Nanobody variants against ADP-ribosyl-(dinitrogen reductase) hydrolase

The target is ADP-ribosyl-(dinitrogen reductase) hydrolase from Pseudomonadota.

Target sequence, possibly a single domain: MALVISTKIMAKLKDKHCVTKTEVLQCFSNINGEFLIDSREEHQTDPPSQWFIAETDQGRKLKVVFVFKDGDFFLKTAYPANSTEISIYKNKAQ

Starting nanobody, numbered sequentially along the chain: QVQLQESGGGLVQPGGSLRLSCAASGFPVVFTRVNWVRQAPEKGLEWVSAIDGDGGETYYKDSVKGRFTVSRDNAKNTLYLQMNSLKPEDAAQYYCAKKQREDGENRYYRGQGTQVTVSS

Folding the sequences together gives this model.
Amino acid sequence: MALVISTKIMAKLKDKHCVTKTEVLQCFSNINGEFLIDSREEHQTDPPSQWFIAETDQGRKLKVVFVFKDGDFFLKTAYPANSTEISIYKNKAQ
Amino acid sequence: QVQLQESGGGLVQPGGSLRLSCAASGFPVVFTRVNWVRQAPEKGLEWVSAIDGDGGETYYKDSVKGRFTVSRDNAKNTLYLQMNSLKPEDAAQYYCAKKQREDGENRYYRGQGTQVTVSS
Repeated sequence: MALVISTKIMAKLKDKHCVTKTEVLQCFSNINGEFLIDSREEHQTDPPSQWFIAETDQGRKLKVVFVFKDGDFFLKTAYPANSTEISIYKNKAQ
Repeated sequence: QVQLQESGGGLVQPGGSLRLSCAASGFPVVFTRVNWVRQAPEKGLEWVSAIDGDGGETYYKDSVKGRFTVSRDNAKNTLYLQMNSLKPEDAAQYYCAKKQREDGENRYYRGQGTQVTVSS
């Protein structure tokens, strides 16, 4: 069981979202709730994307999106969550 | 619920070795940085070592570098501290600990600890 981040995803996190691998790991460590399945992708991808929102150790709230396959977590993206996303997560996963 | 339980302490001679274990549950251990800290009688807590989640980068207090090795077994949700070349100043109660940030607060979890005694 590992967190898998491709070279392309790592570059996107750094260049587009200003998010580090360390911050993503902190979010997994700090999760307080369930993983949610993106219902739009439930019918179009296998395995489906899942997501959650958590804080980094410095209090930055990130949305983390991944695919769980063959016992591993394949990161798709991570970025600062907006207030709507935070509210949805609180209502559905917490 | 977060649970950490240390074991493997005991009495050893100077120069001896011990391997401490930290059984962890109630959180995603594979992604979590876990620290080893220790407390000698009448002293404060002293940070000793840490291991990051995933690829497991390791960190050590200067006084234990080269003597102590931290590791993890993600299949067993267990962390280890291999202590070699033990000195009297290493005698302490040892804890594994994690910080969890949630709801804008830092919460710190540790077990009850395991005693390491180095004979004179």

All structures and binding outcomes here are predictions from computer models of the complex, not measurements.

Design 1. What happens if the binder's phenylalanine 31, in CDR1, is changed to valine? Prediction: The variant is expected to be a weaker binder. Phe31 rests against the target's Ala2, Leu3, Phe28 and Phe73, whereas with valine the nanobody cannot be placed reliably. A short, branched side chain probably cannot fill this hydrophobic patch. The starting sequence remains the working design.

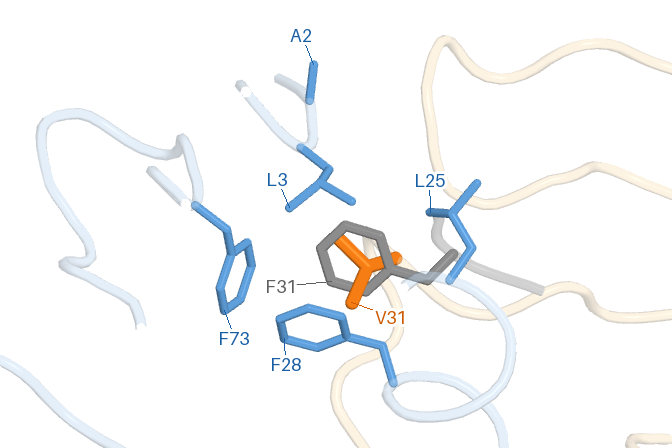
Phenylalanine 31 to valine beside target Ala2, Leu3, Leu25, Phe28 and Phe73, with the old side chain gray, the new one orange and target residues blue. Only one of the repeated predictions is pictured each time, with dashes for its possible hydrogen bonds; only those that persist from model to model count as bonds in the text.

Design 2. What about three binder mutations together: proline 28 to glutamine, arginine 101 to glutamine and glycine 104 to methionine? Prediction: The combination is expected to hurt. In CDR1, Pro28 touches target Ile31. In CDR3, Arg101 forms a salt bridge with target Glu55, to which the backbone of Gly104 also hydrogen-bonds. The variant has no dependable binding position. Losing the charge pair may contribute, but the three effects cannot be separated.

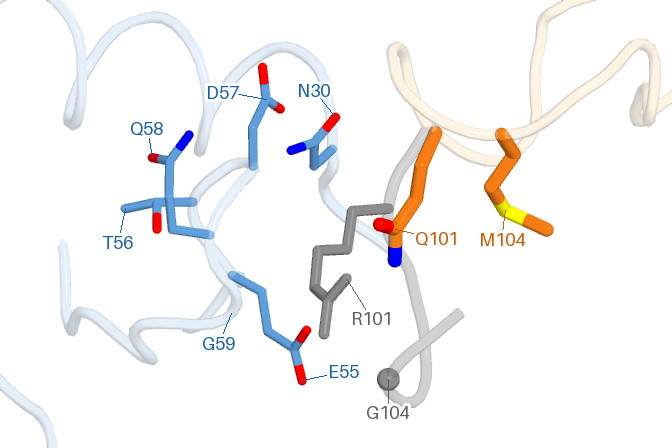
Arginine 101 to glutamine and glycine 104 to methionine, near target Asn30, Glu55 and Asp57.

Design 3. How does the binder respond to glycine 53 to methionine and aspartate 54 to leucine in CDR2, plus arginine 101 to glutamate? Prediction: The set is predicted to be harmless but no help. The nanobody sits differently, giving up the salt bridges from Asp54 to target Lys21 and from Arg101 to target Glu55. Position 53, previously free, now meets target Gly33 and Glu34, Leu54 grazes target Ile31, and Glu101 lies against target Lys92. The new contacts may offset those lost. The mutations are not kept.

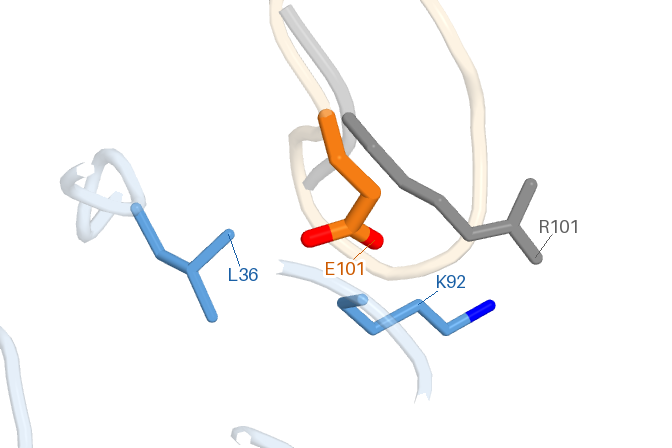
Arginine 101 to glutamate near target Leu36 and Lys92, with the old binder laid onto the new pose.

Design 4. Does it matter if CDR1 loses a methyl group, through threonine 32 to serine? Prediction: This is predicted to strengthen binding greatly. Thr32 simply leans on target Ser29, while Ser32 hydrogen-bonds to it, perhaps because the smaller side chain can orient its hydroxyl more freely. Binder Asn74 also gains contact with target Met1, although the salt bridge to target Lys21 is lost. Ser32 enters the working design.

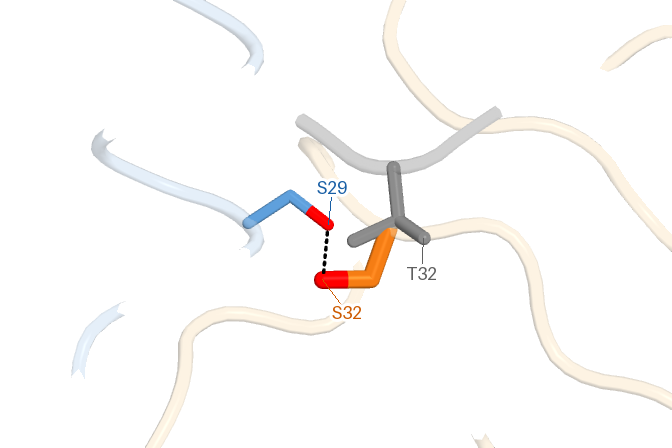
Threonine 32 to serine beside target Ser29.

Design 5. What does proline 28 to leucine do in the same loop? Prediction: It is expected to help. Pro28 only skims target Phe28, Ile31 and Phe35, whereas leucine settles against target Phe35 and Phe73, plausibly because it reaches farther toward those rings. Binder Val2 and Gly26 gain backbone hydrogen bonds with target Asn32 and Gly33, respectively, while the bond from binder Ser32 to target Ser29 disappears. Leu28 is carried forward.

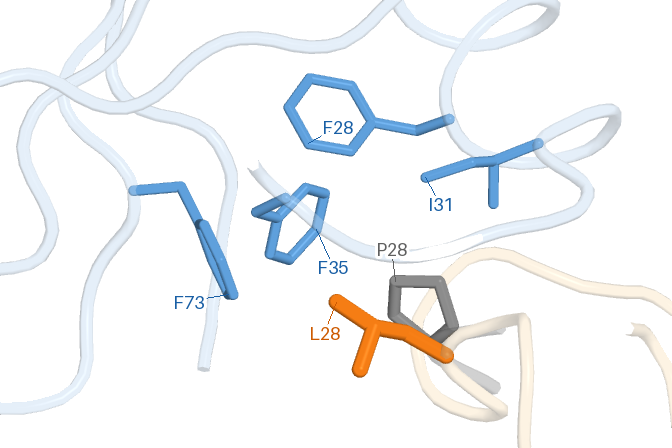
Proline 28 to leucine among target Phe28, Ile31, Phe35 and Phe73.

Design 6. What follows from arginine 101 to glycine in CDR3? Prediction: The design comes out far behind. Arg101 lies along target Glu55 and Asp57, pairs its charge with Glu55 and makes a backbone hydrogen bond to target Asn30. With glycine, no convincing complex emerges. The mutation removes a positive side chain from an acidic patch and may also loosen the loop.

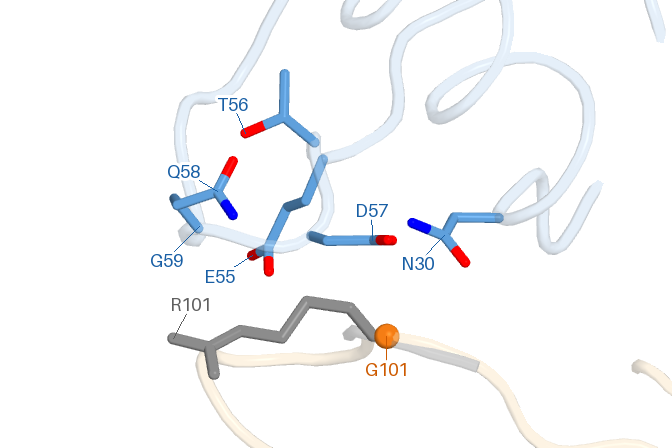
Arginine 101 to glycine near target Asn30, Glu55 and Asp57.

Design 7. How does a different ring fare in CDR1, with phenylalanine 31 to histidine? Prediction: A much weaker binder is expected. In the working design, Phe31 nestles among target Leu3, Leu25, Phe28 and Phe73, but the histidine variant finds no reliable placement. Its smaller, more polar ring probably suits these greasy neighbors poorly.

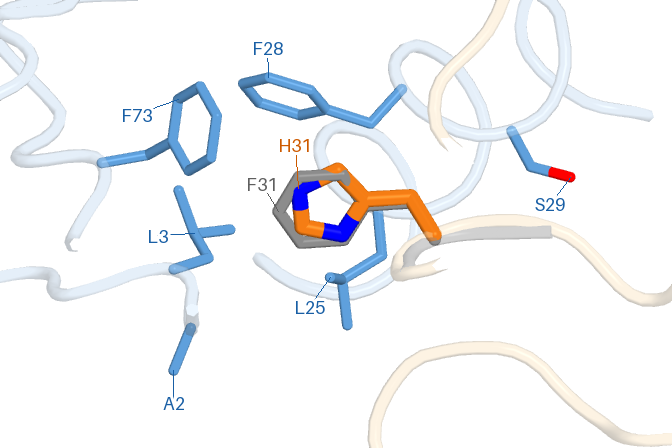
Phenylalanine 31 to histidine near target Leu3, Leu25, Phe28 and Phe73, with the variant laid onto the earlier pose.

Design 8. What if leucine 28 to isoleucine in CDR1 comes with glutamate 105 to arginine and arginine 107 to tyrosine in CDR3? Prediction: This design comes out ahead. Leu28 rests on target Phe35 and Phe73, while Ile28 only brushes target Phe28, Ile31 and Phe35. Positions 105 and 107 make no lasting contact before or after. The nanobody shifts, losing its Val2 and Gly26 contacts, but Ser32 again bonds to target Ser29, and Asp54 pairs with target Lys21 and touches Leu25. That exchange may explain the gain, though no single mutation can be credited. All three join the working design.

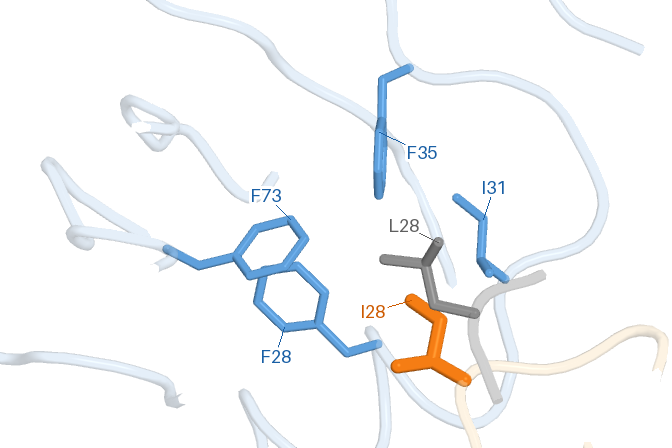
Leucine 28 to isoleucine among target Phe28, Ile31, Phe35 and Phe73.

Design 9. How does CDR3 take glutamine 100 to asparagine, glutamate 102 to glutamine and tyrosine 107 to arginine? Prediction: Together they are predicted to weaken binding. Gln100 hydrogen-bonds to the backbone of target Asn30 and Ile31, which the shorter Asn100 hardly reaches. Position 102 keeps touching target Asn32, and 107 still has no steady partner. Binder Ile28 and Arg101 gain some contact, but the salt bridge to target Lys21 goes. The lost polar bonds may outweigh the added packing.

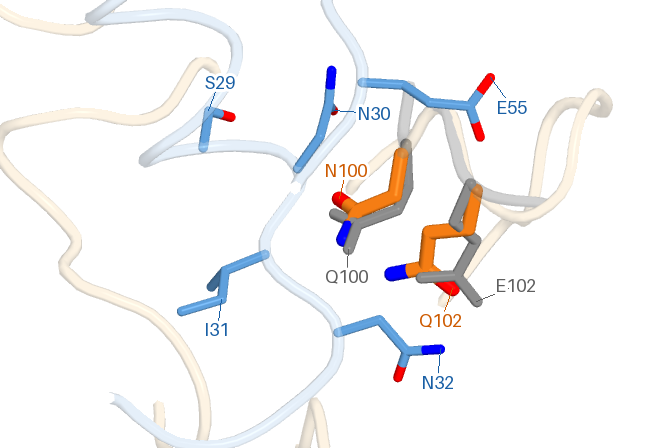
Glutamine 100 to asparagine and glutamate 102 to glutamine, near target Ser29, Asn30, Ile31 and Asn32.

Design 10. What comes of swapping positive residues in CDR3, lysine 98 to arginine? Prediction: The swap is expected to hurt badly. Both residues hydrogen-bond to target Ser29, including its backbone, so the local contacts do not explain the result. Elsewhere, binder Phe31 loses target Ala2, and binder Asp103 comes near the like-charged target Glu55. The bulkier arginine may disturb the surrounding fit.

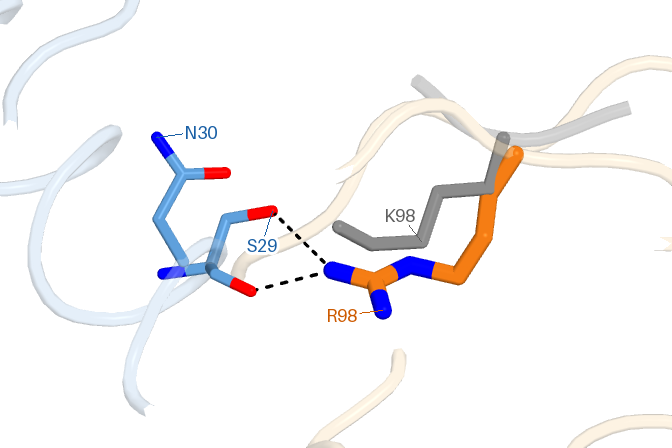
Lysine 98 to arginine beside target Ser29 and Asn30.

Design 11. What is the effect of phenylalanine 31 to glutamate in the binder? Prediction: It is predicted to be very harmful. Phe31 contacts target Ala2, Leu3, Leu25, Phe28 and Phe73, and with glutamate the model settles on no clear arrangement. Burying a negative charge among nonpolar side chains is likely to be costly.

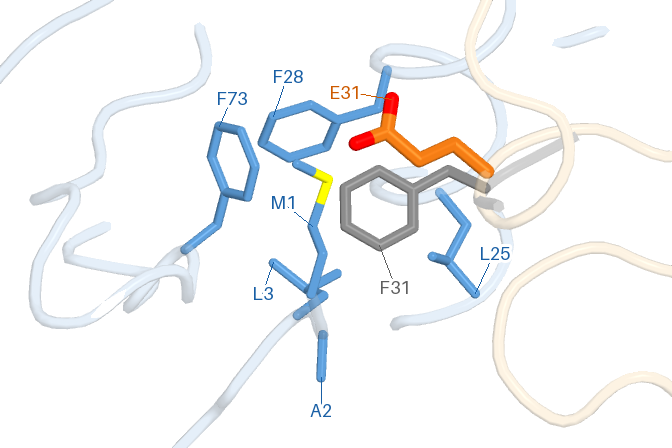
Phenylalanine 31 to glutamate near target Ala2, Leu3, Leu25, Phe28 and Phe73, with the variant laid onto the earlier pose.

Design 12. Where do isoleucine 28 to proline, valine 34 to isoleucine and lysine 99 to threonine leave the binder? Prediction: It falls far behind the working design. Beforehand, Ile28 lightly touches target Phe28, Ile31 and Phe35, Lys99 grazes target Asn30, and Val34 has no steady target contact. Afterward, the nanobody's placement is uncertain. Such slight contacts do not explain so large a drop, though altered loop shapes might.

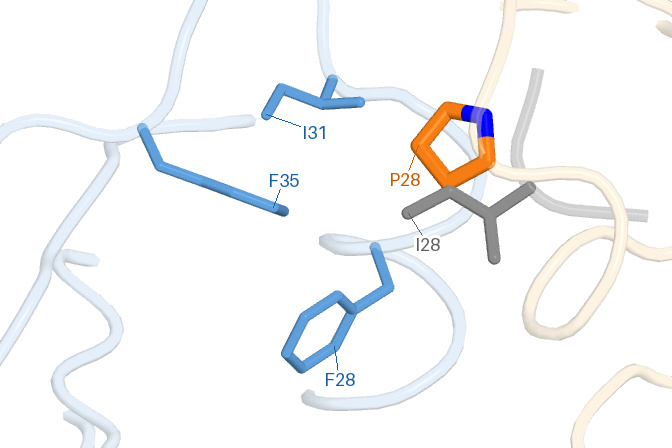
Isoleucine 28 to proline near target Phe28, Ile31 and Phe35.

Design 13. What about tyrosine 108 to glutamate, toward the end of CDR3? Prediction: This is expected to be a far weaker binder. Tyr108 has no persistent contact with the target, yet the variant yields no trustworthy complex. The interface offers no direct explanation, but the tyrosine may support the loop's fold.

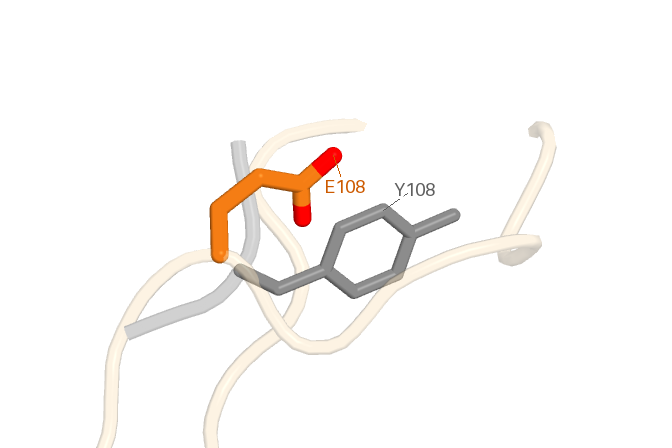
Tyrosine 108 to glutamate, with the variant laid onto the earlier pose and no target residue close enough to draw.

Design 14. How does phenylalanine 31 to histidine fare now that the working design carries Ile28, Arg105 and Tyr107? Prediction: It is again predicted to weaken binding sharply. Phe31's contacts with target Ala2, Leu3, Leu25, Phe28 and Phe73 give way to an ill-defined complex. The polar ring seems mismatched to this patch in both backgrounds.

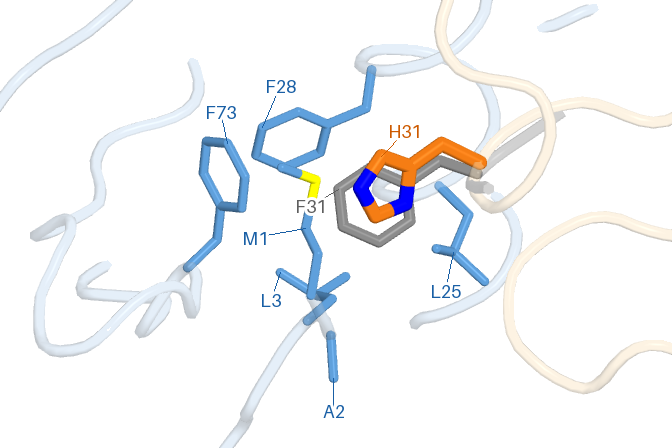
Phenylalanine 31 to histidine near target Ala2, Leu3, Leu25, Phe28 and Phe73, with the variant laid onto the earlier pose.

Design 15. What happens when CDR3 gains a side chain, through glycine 104 to asparagine? Prediction: The mutation is expected to hurt a great deal. The backbone hydrogen bond to target Glu55 survives, but binder Asp54 loses its salt bridge with target Lys21. That alone is a thin explanation, since design 4 improves despite the same loss. Glycine may permit a turn that asparagine strains.

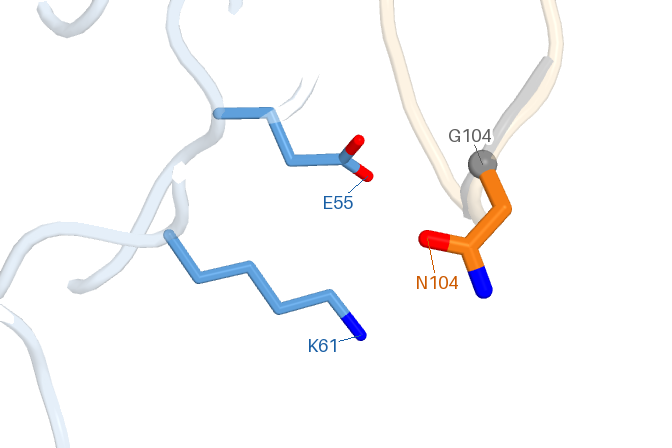
Glycine 104 to asparagine near target Glu55 and Lys61.

Design 16. How does the binder do with phenylalanine 31 to tryptophan, serine 32 to glutamine and arginine 101 to tyrosine? Prediction: It comes out far behind. The original residues engage the target's hydrophobic patch, Ser29 and Glu55, respectively, and the variant cannot be positioned with confidence. Crowding in CDR1 and the missing positive charge are both plausible causes, but neither is isolated here.

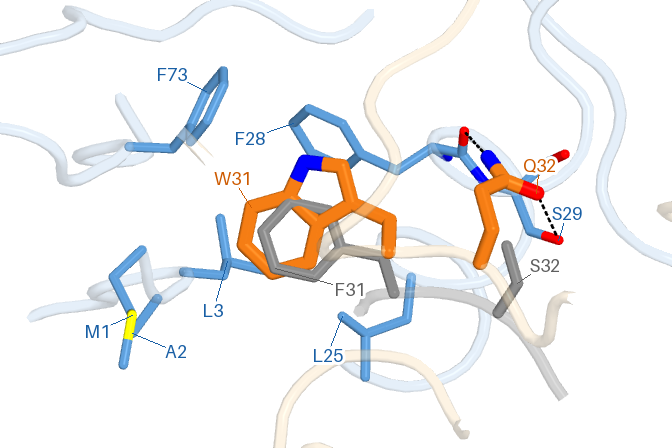
Phenylalanine 31 to tryptophan and serine 32 to glutamine, near target Leu3, Phe28, Ser29 and Phe73.

Design 17. Does isoleucine 28 to valine in CDR1 make a difference? Prediction: Much weaker binding is expected. Ile28's light contacts with target Phe28, Ile31 and Phe35 are replaced by a faint touch on target Met1, and binder Phe31 loses target Ala2. Valine may seat the loop differently, although these small changes hardly account for the size of the effect.

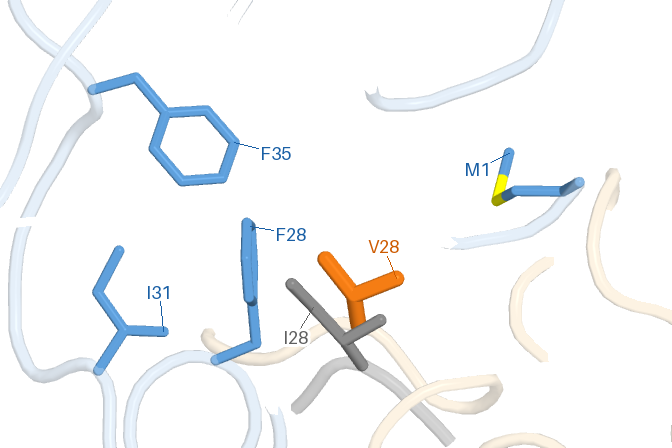
Isoleucine 28 to valine near target Met1, Phe28, Ile31 and Phe35.

Design 18. What does a flexible hydrophobic side chain do in CDR1, with phenylalanine 31 to methionine? Prediction: It is predicted to be strongly harmful. Met31 still reaches target Leu3, Phe28 and Phe73 but misses Ala2 and Leu25, even as binder Ile28 rests more firmly on target Ile31 and Phe35. The patch appears to favor a broad, flat ring as well as a nonpolar surface.

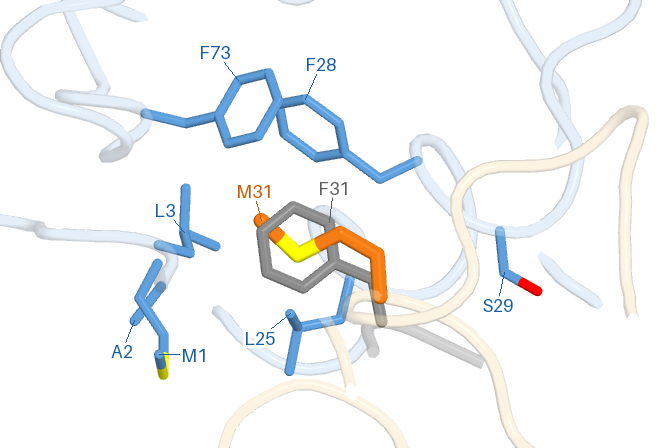
Phenylalanine 31 to methionine among target Ala2, Leu3, Leu25, Phe28 and Phe73.

Design 19. What does the binder mutation glutamine 100 to asparagine do by itself? Prediction: It is predicted to weaken binding greatly. The hydrogen bonds to the backbone of target Asn30 and Ile31 fade to glancing contacts, suggesting that the amide needs glutamine's extra carbon to reach. Binder Ile28 gains target Phe73, but binder Asp103 approaches the negative charge of target Glu55.

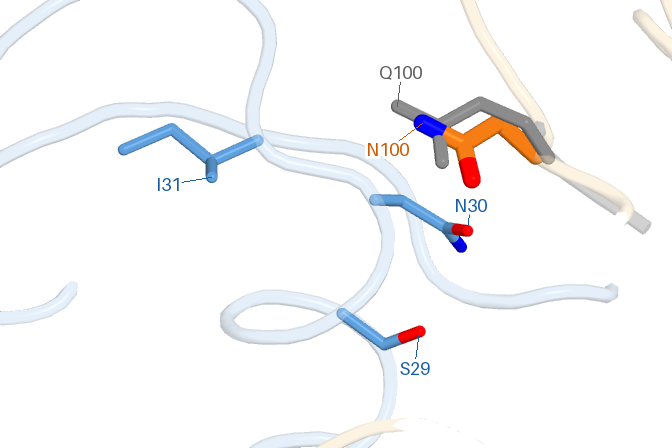
Glutamine 100 to asparagine beside target Ser29, Asn30 and Ile31.

The best overall is design 8, which is expected to be a much stronger binder than the start and has a confidently modeled interface. It carries proline 28 to isoleucine, threonine 32 to serine, glutamate 105 to arginine and arginine 107 to tyrosine.

Final sequence: QVQLQESGGGLVQPGGSLRLSCAASGFIVVFSRVNWVRQAPEKGLEWVSAIDGDGGETYYKDSVKGRFTVSRDNAKNTLYLQMNSLKPEDAAQYYCAKKQREDGRNYYYRGQGTQVTVSS

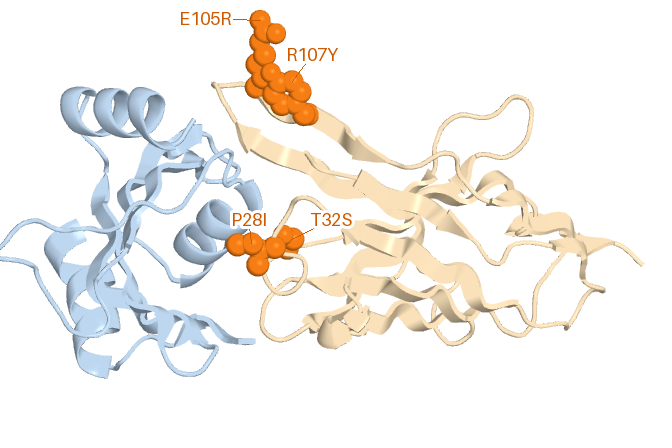
The whole final complex, with the target pale blue, the binder pale orange and side chains that differ from the start as orange spheres.

What, then, does this target want from a binder? In CDR1, the predictions favor phenylalanine at 31, against target Ala2, Leu3, Leu25, Phe28 and Phe73, and a small hydroxyl-bearing serine at 32, facing target Ser29. At binder position 28 they lean toward leucine or isoleucine over proline or valine. In CDR2, Asp54 pairs with target Lys21, though a design can improve without that bridge.

In CDR3, they favor lysine at 98 for target Ser29, glutamine at 100 to reach the backbone of target Asn30 and Ile31, and positively charged arginine at 101 beside target Glu55 and Asp57. The backbones of binder Asp103 and Gly104 also hold target Glu55, with glycine preferred to asparagine at 104.

The predictions argue against smaller, polar or charged replacements for binder Phe31, against stripping the side chain from Arg101, and against glutamate in place of Tyr108, even though it lies outside the contact surface. They also warn against assuming that similar residues are interchangeable: at binder positions 28, 32, 98 and 100, a conservative mutation makes a large difference to predicted binding.